# Side chains at work: a minibinder for a cytidyltransferase-like protein

The target is a cytidyltransferase-like domain-containing protein from the PVC group of bacteria, and the sequence used may be a single domain of it.

Target sequence: MADQLQQLLDGEIDYVLAGCETLPKKMLLYPGSFNPLHQGHTGLLKAAERLSGRVGLLELSVKNVDKPPLERDEIYRRLAKIDLPVVLTHSPTFIEKAELFPGAWFAMGYDTAIRLLDPKYHPDVPALLRRFQILATRFIVAGRLHNGVFQSLEHVDIPKGFEELFIPVPEELFRADISSTELRNQ

The site combines helical residues, including Glu99, Leu100, Arg130, Arg131, Ile134 and Leu135, with loop residues such as Asp14, Pro102 and Ala136. A 70-residue minibinder faces it with its second and third helices.

Starting design: NAEKEFEELKKEAKEFYKEYNKSDDDDDNDEKFAKFYRKQRKKLKKISKDFGPDFYKDRFFELLSSLKKQ

A model of the two together, with the target as the first chain:
Amino acid sequence: MADQLQQLLDGEIDYVLAGCETLPKKMLLYPGSFNPLHQGHTGLLKAAERLSGRVGLLELSVKNVDKPPLERDEIYRRLAKIDLPVVLTHSPTFIEKAELFPGAWFAMGYDTAIRLLDPKYHPDVPALLRRFQILATRFIVAGRLHNGVFQSLEHVDIPKGFEELFIPVPEELFRADISSTELRNQ
Amino acid sequence: NAEKEFEELKKEAKEFYKEYNKSDDDDDNDEKFAKFYRKQRKKLKKISKDFGPDFYKDRFFELLSSLKKQ
């Protein structure tokens, strides 16, 4: 892995696997920093796997939009605390990840999905979503608890024609896999 | 010579979409697209070496969008 990690950092290869040898055909990626991995992350991934029937991997980009790239020692430090399959990329945005892994589905939290749909963060949201459609991408979006109230993407306006890109995690599954996991580990 | 290779990529995409989506199995159609796009992505990267990474990629997605609507 050390030589492959350097090749990734140098831009010579597009991804590196840790904790597995091959990518699944029907894969589900959960992008994050995982610094460190915690039960909120694993609960979301578990819920998304159950909802989709897909095999889940964490995804960690060594390249950042607004920050310097991660260094080797920091990557190893994070990986040492992860006991799940990880794909390392240098693809900081969802569209770059989707182009690298066409047909992959992505798990994400509520706030991440809101930013993806927000014109403030993307100059042409419909054009972006059309590329995800072409790439056969889907997003599994966890809700959140805000002052004890469950909020889900079902209550957010998704541009017409793109509703099927987004699959909200049902409240029942969220409470079973995501919320209860965090309570048990408090 | 990048434009000539890009014309071949366009021809391959048109041929792919003649056969694409003929199965009722959405998973099979998605797998066929994923294999197709992985090959095209490698070719796009190769012809884009002397250009920005988006020049040919953006034109390719415009073509795919058009072909998908047919």

All structures and binding outcomes here come from computation, not experiment. Each trial changes one binder residue in the best design so far and is judged against that design.

## 1. Arg41Lys

What happens when Arg41, in the binder's second helix, becomes lysine? Predicted binding is much weaker, and the starting design stays.

Arg41 forms a salt bridge with the target's Asp14 and packs against its Leu100. With lysine, the model finds no reliable bound arrangement, so there are no new contacts to compare. Lysine keeps the positive charge but is shorter and lacks arginine's flat guanidinium group, which can donate hydrogen bonds in several directions. Charge alone appears to be insufficient here.

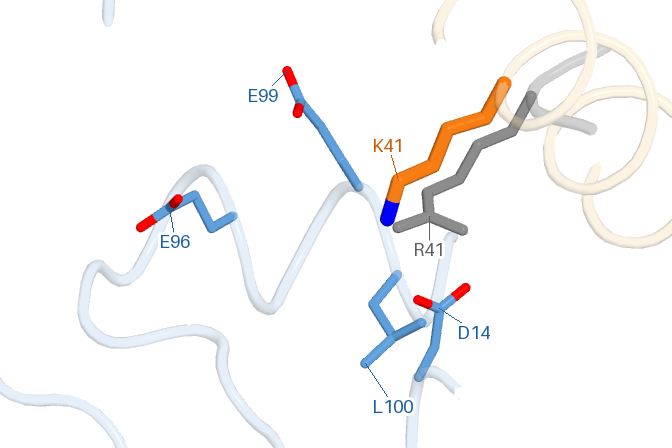
Arg41Lys near Asp14, Glu99 and Leu100, with the old side chain in gray, the new one in orange and the target's residues in blue. Here and below, any dashes link polar atoms that lie close in one sampled model; the description keeps to bonds found in a majority of the models.

## 2. Asp27Glu

How does the design respond to Asp27Glu, in the same helix? Computed binding goes up, and this becomes the best design so far.

Aspartate packs against the target's Lys26 and forms a salt bridge with it, and glutamate does the same. The new contact is elsewhere: the binder's Lys68 gains a hydrogen bond to the backbone of the target's Gln133. Glutamate's extra methylene may let the salt bridge hold while the binder settles a little differently, although that link is an inference.

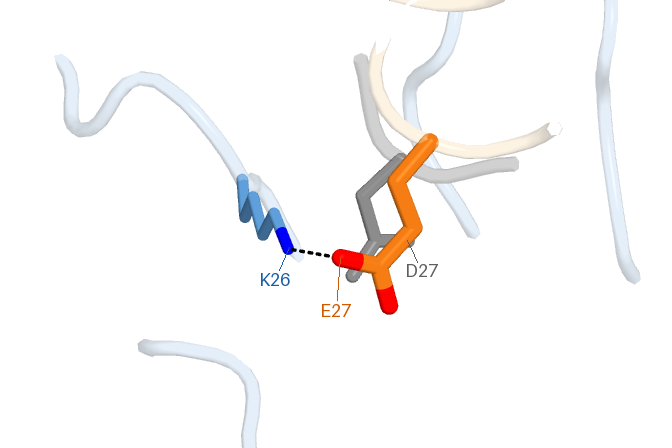
Asp27Glu beside the target's Lys26.

## 3. Phe61Tyr

What does Phe61Tyr, in the third helix, do to the design? By the model, the variant is far less likely to bind, and Phe61 stays.

The phenylalanine ring lies against the target's Arg131, Ile134 and Leu135. Tyrosine adds only a hydroxyl, yet the complex can no longer be predicted with confidence. A hydroxyl needs both room and a hydrogen-bonding partner, and this largely nonpolar patch may not provide them.

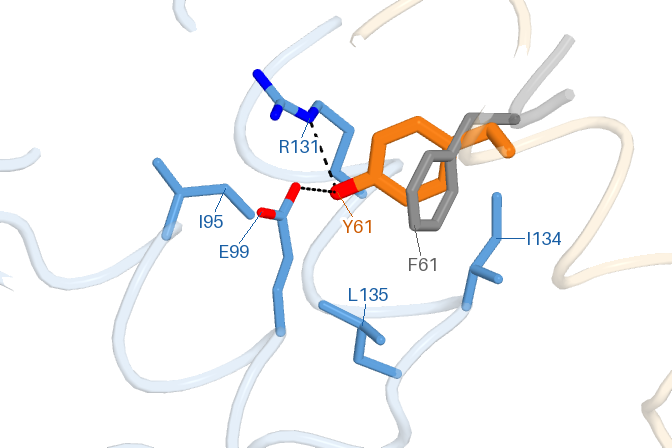
Phe61Tyr among the target's Ile95, Glu99, Arg131, Ile134 and Leu135.

## 4. Asp30Gln

Which way does Asp30Gln, in the second helix, move the prediction? The variant is expected to be a weaker binder, so the change is dropped.

Both side chains rest against the target's Ala136. However, the binder's Ser65, on the third helix, loses the hydrogen bonds that its backbone and side chain make to the target's Arg130. A longer, uncharged residue at position 30 may nudge the binder enough to loosen that distant attachment.

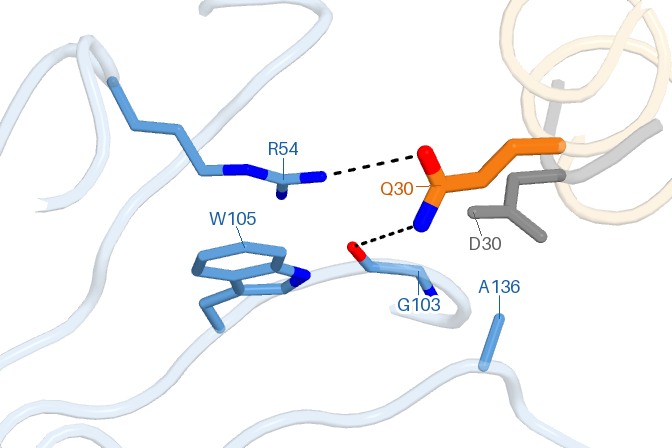
Asp30Gln with the target's Arg54, Gly103, Trp105 and Ala136.

## 5. Arg41Leu

Back at position 41, what follows from Arg41Leu? Computed binding goes down sharply, and the arginine is retained.

The model cannot place this variant on the target with any certainty. Leucine could in principle pack against the target's Leu100, as arginine does, but it has no way to form the salt bridge with Asp14. Together with the lysine result, this suggests that the position needs reach and a suitably shaped charged tip.

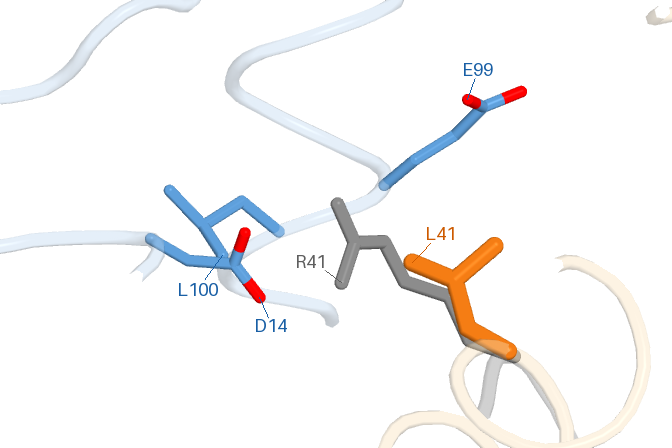
Arg41Leu near the target's Asp14, Glu99 and Leu100.

## 6. Ala34Leu

How does Ala34Leu, in the second helix, fare? Predicted binding is greatly reduced, and the design keeps Ala34.

Alanine sits against the target's Pro102. Leucine touches Pro102 and also Gly103, while the binder's Arg41 gains a hydrogen bond to the backbone of the target's Glu99. Against these gains, the binder's Phe33 loses its packing on the target's Leu135, and Ser65 loses its hydrogen bonds to Arg130. The larger side chain probably acts as a wedge, adding contact locally while disturbing the fit elsewhere.

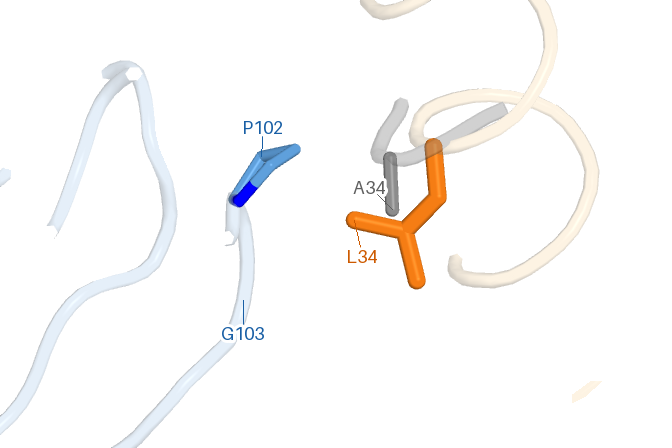
Ala34Leu beside the target's Pro102 and Gly103.

## 7. Glu31Asp

What is the effect of shortening a second-helix acid with Glu31Asp? The variant is expected to be a much weaker binder and is set aside.

In the starting design, Glu31 forms a salt bridge with the target's Lys25, but in the best design so far it only grazes that residue. Even so, the aspartate variant has no dependable docked structure. So faint a contact does not explain the result. Aspartate is less favorable in helices than glutamate, so an effect on the binder's own shape is one possibility.

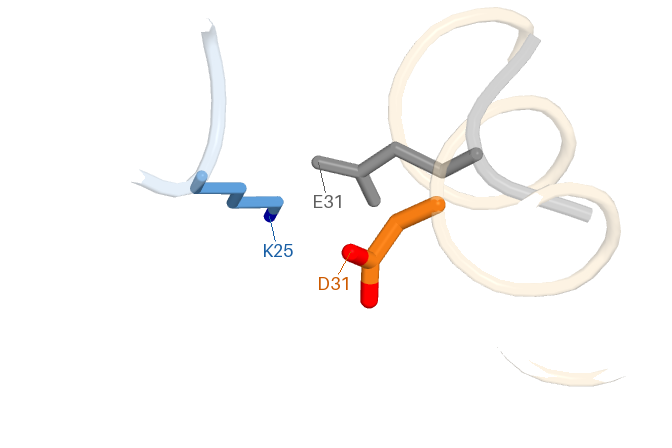
Glu31Asp near the target's Lys25.

## 8. Asp30Met

What comes of placing methionine at position 30? With Asp30Met, predicted binding is far weaker, and the aspartate remains.

Methionine keeps the contact with the target's Ala136 and extends to Gly103. Meanwhile, the binder's Glu27 loses its salt bridge with the target's Lys26, and the backbone of the binder's Ser65 lets go of Arg130. Glutamine and methionine both disturb Ser65, which suggests a preference for a short or acidic residue at position 30. Because both add length and remove charge, the two effects cannot be separated.

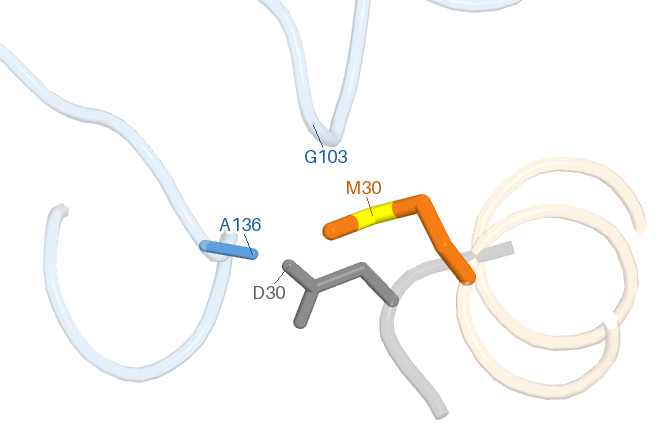
Asp30Met beside the target's Gly103 and Ala136.

## 9. Arg38Trp

Where does Arg38Trp, in the second helix, leave the design? Computed binding goes down steeply, so the change is not carried forward.

Arg38 packs against the target's Pro102, whereas tryptophan packs against Leu100 instead. The hydrogen bonds between the binder's Ser65 and the target's Arg130 disappear again. Arginine's flexible chain can lie along a proline ring, while the broad, rigid indole may be unable to fit there without disturbing the binder's seating.

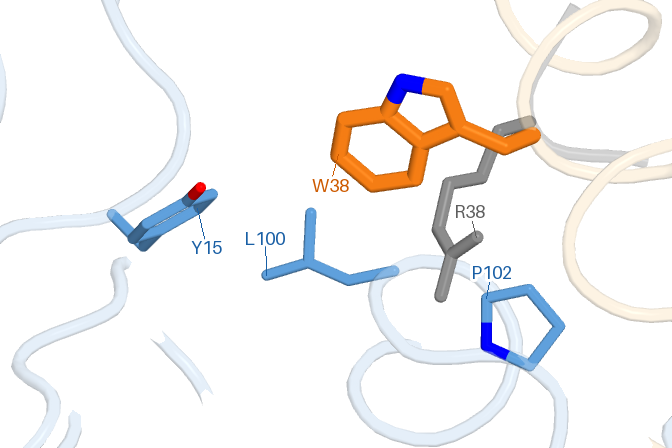
Arg38Trp with the target's Tyr15, Leu100 and Pro102.

## 10. Phe33Asp

What does the model make of Phe33Asp, also in the second helix? It finds the variant far less likely to bind, and Phe33 stays.

Phe33 covers a nonpolar patch formed by the target's Pro102, Ile134 and Leu135. With aspartate, no trustworthy complex emerges. The change removes a large hydrophobic surface and introduces a carboxylate, which is costly to take out of water. Either could account for the loss.

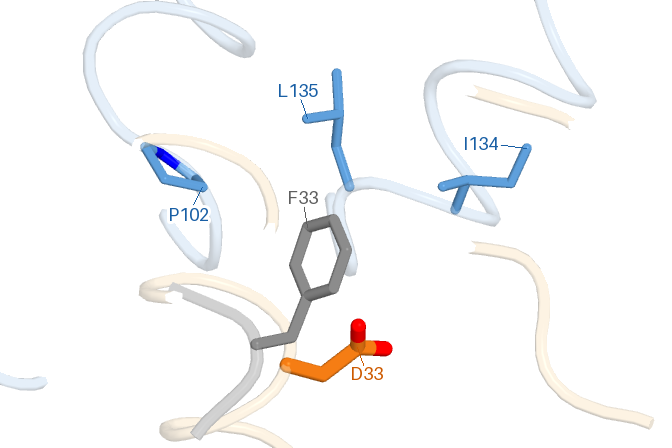
Phe33Asp, with the variant laid onto the earlier design's pose, near the target's Pro102, Ile134 and Leu135.

## 11. Phe33Leu

And how does Phe33Leu compare with the best design so far? Predicted binding is again greatly reduced, and the phenylalanine is kept.

Leucine is chemically suited to the target's Pro102, Ile134 and Leu135, yet the model does not settle on a binding position. Buried charge therefore cannot explain both results at position 33. What both variants lack is the broad, flat ring, so its size and shape probably matter along with its hydrophobicity.

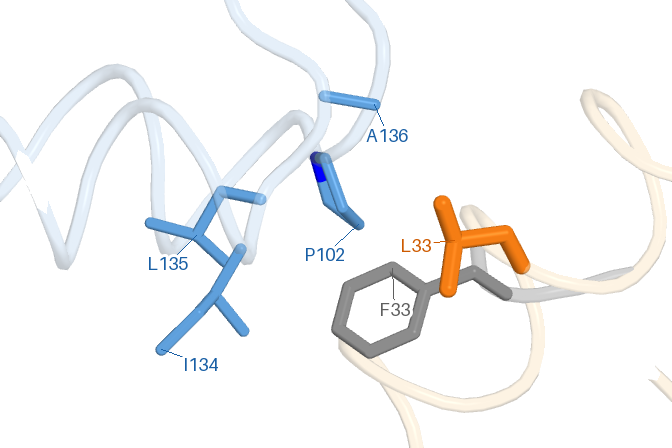
Phe33Leu, overlaid on the earlier design's pose, near the target's Pro102, Ile134, Leu135 and Ala136.

## 12. Glu27Gln

What happens when Glu27Gln swaps an acid for its amide? The variant is expected to be a far weaker binder, so Glu27 remains.

The salt bridge and packing with the target's Lys26 are gone, and the binder shifts on the target. Gln27 now hydrogen-bonds to the backbone of the target's Gln133 and packs against Ala136. The binder's Lys68 loses its own bond to Gln133, and the Ser65 backbone loses its bond to Arg130. Aspartate and glutamate both hold the target's Lys26, while glutamine, similar in size to glutamate, does not. The negative charge thus seems to help position the binder.

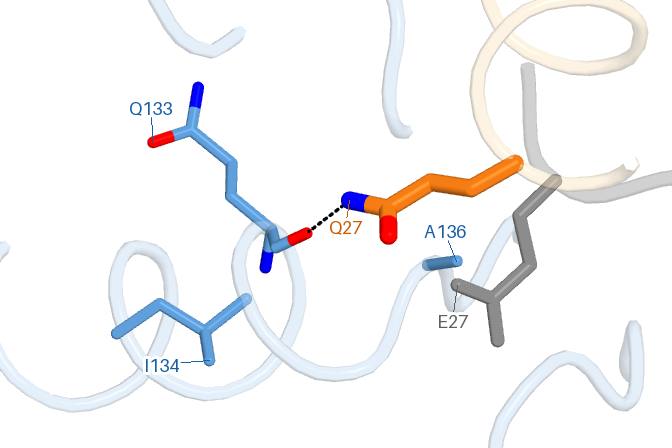
Glu27Gln, with the old binder laid onto the new pose, near the target's Gln133, Ile134 and Ala136.

## 13. Phe61Gln

Returning to the third helix, what does Phe61Gln do? Computed binding goes down by a wide margin, and the change is discarded.

The variant has no convincing placement on the target. Glutamine offers a flexible chain and a polar amide where phenylalanine presents a ring to the target's Arg131, Ile134 and Leu135. Tyrosine and glutamine both bring a polar tip to this spot, so an entirely nonpolar side chain appears to suit it better.

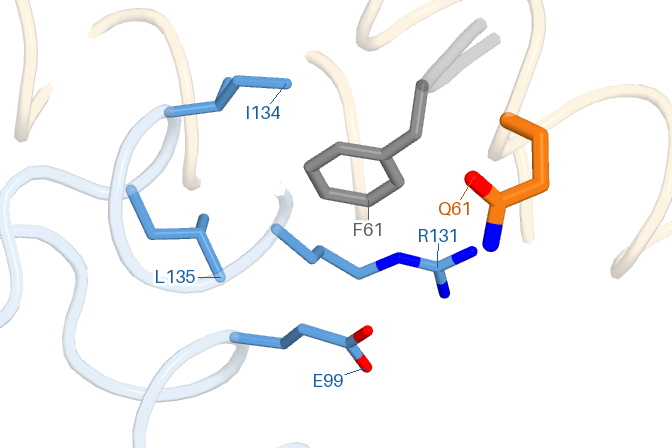
Phe61Gln, overlaid on the earlier design's pose, with the target's Glu99, Arg131, Ile134 and Leu135.

## 14. Arg41Tyr

How does an aromatic residue fare at position 41? With Arg41Tyr, the design is much less likely to bind, by the model, and Arg41 stays.

Once more the bound structure is uncertain. Tyrosine is long and can donate a hydrogen bond, but it cannot form a salt bridge with the target's Asp14. Lysine, leucine and tyrosine each supply only part of what arginine offers, suggesting that spanning the target's Leu100 and Asp14 takes length, charge and guanidinium geometry together.

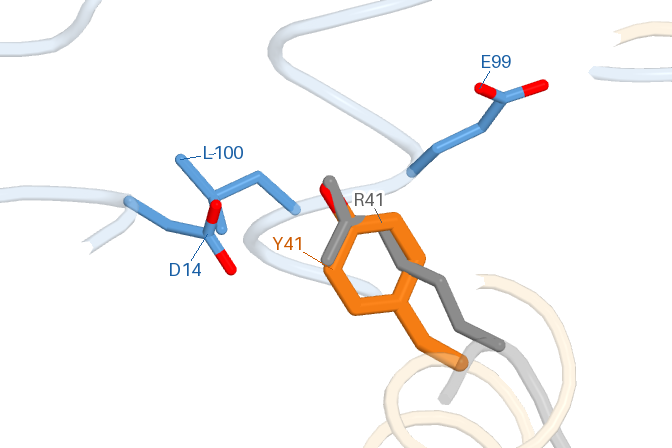
Arg41Tyr near the target's Asp14, Glu99 and Leu100.

## 15. Asp26Lys

What does reversing a charge with Asp26Lys, in the second helix, do? Predicted binding is improved, and the change is carried forward.

The binder's Asp26 has no lasting contact with the target. Lysine in its place forms a salt bridge with the target's Glu164. A long, positive side chain can reach an acid that aspartate would tend to repel, which plausibly explains the gain.

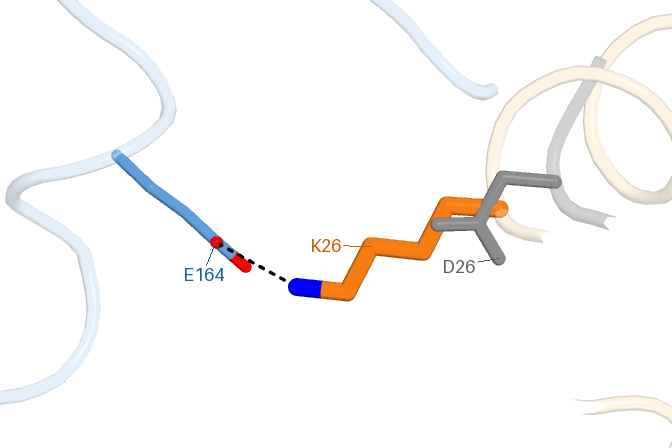
Asp26Lys beside the target's Glu164.

## The resulting design

The best design overall carries Asp27Glu and Asp26Lys. Its predicted binding is much stronger than that of the starting design, and its interface is modelled with confidence.

Final sequence: NAEKEFEELKKEAKEFYKEYNKSDDKEDNDEKFAKFYRKQRKKLKKISKDFGPDFYKDRFFELLSSLKKQ

Glu27 is no longer among the interface contacts in this model, and the binder's Lys68 now packs against the target's Ile134. The contacts that accompany an earlier gain need not survive a later change.

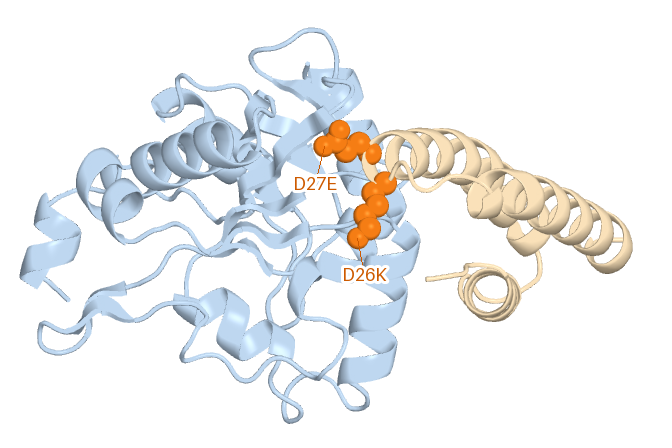
The whole final complex, with the target in pale blue, the binder in pale orange and the side chains that differ from the start as orange spheres.

## What this target wants from a binder

The predictions favor phenylalanine at binder positions 33 and 61, covering the target's Ile134 and Leu135. Beside the target's Pro102, they favor a small alanine at 34 and a flexible arginine at 38. The binder's Tyr37 and Leu64 add packing, though neither is varied here.

Around this core, the model prefers arginine at 41 for the target's Asp14 and lysine at 26 for its Glu164, along with glutamate at 27 and 31 and aspartate at 30. The binder's Lys45, Lys57 and Asp58, also untested, pair with the target's Asp14, Glu99 and Arg131, respectively.

The predictions argue against polar or smaller replacements for the phenylalanines, added bulk at 30, 34 or 38, loss of the charge at 27, and even conservative swaps at 31 or 41. They also favor preserving the hydrogen bonds from the binder's Ser65 to the target's Arg130, whose loss repeatedly accompanies weaker computed binding, even when the changed residue gains contacts of its own.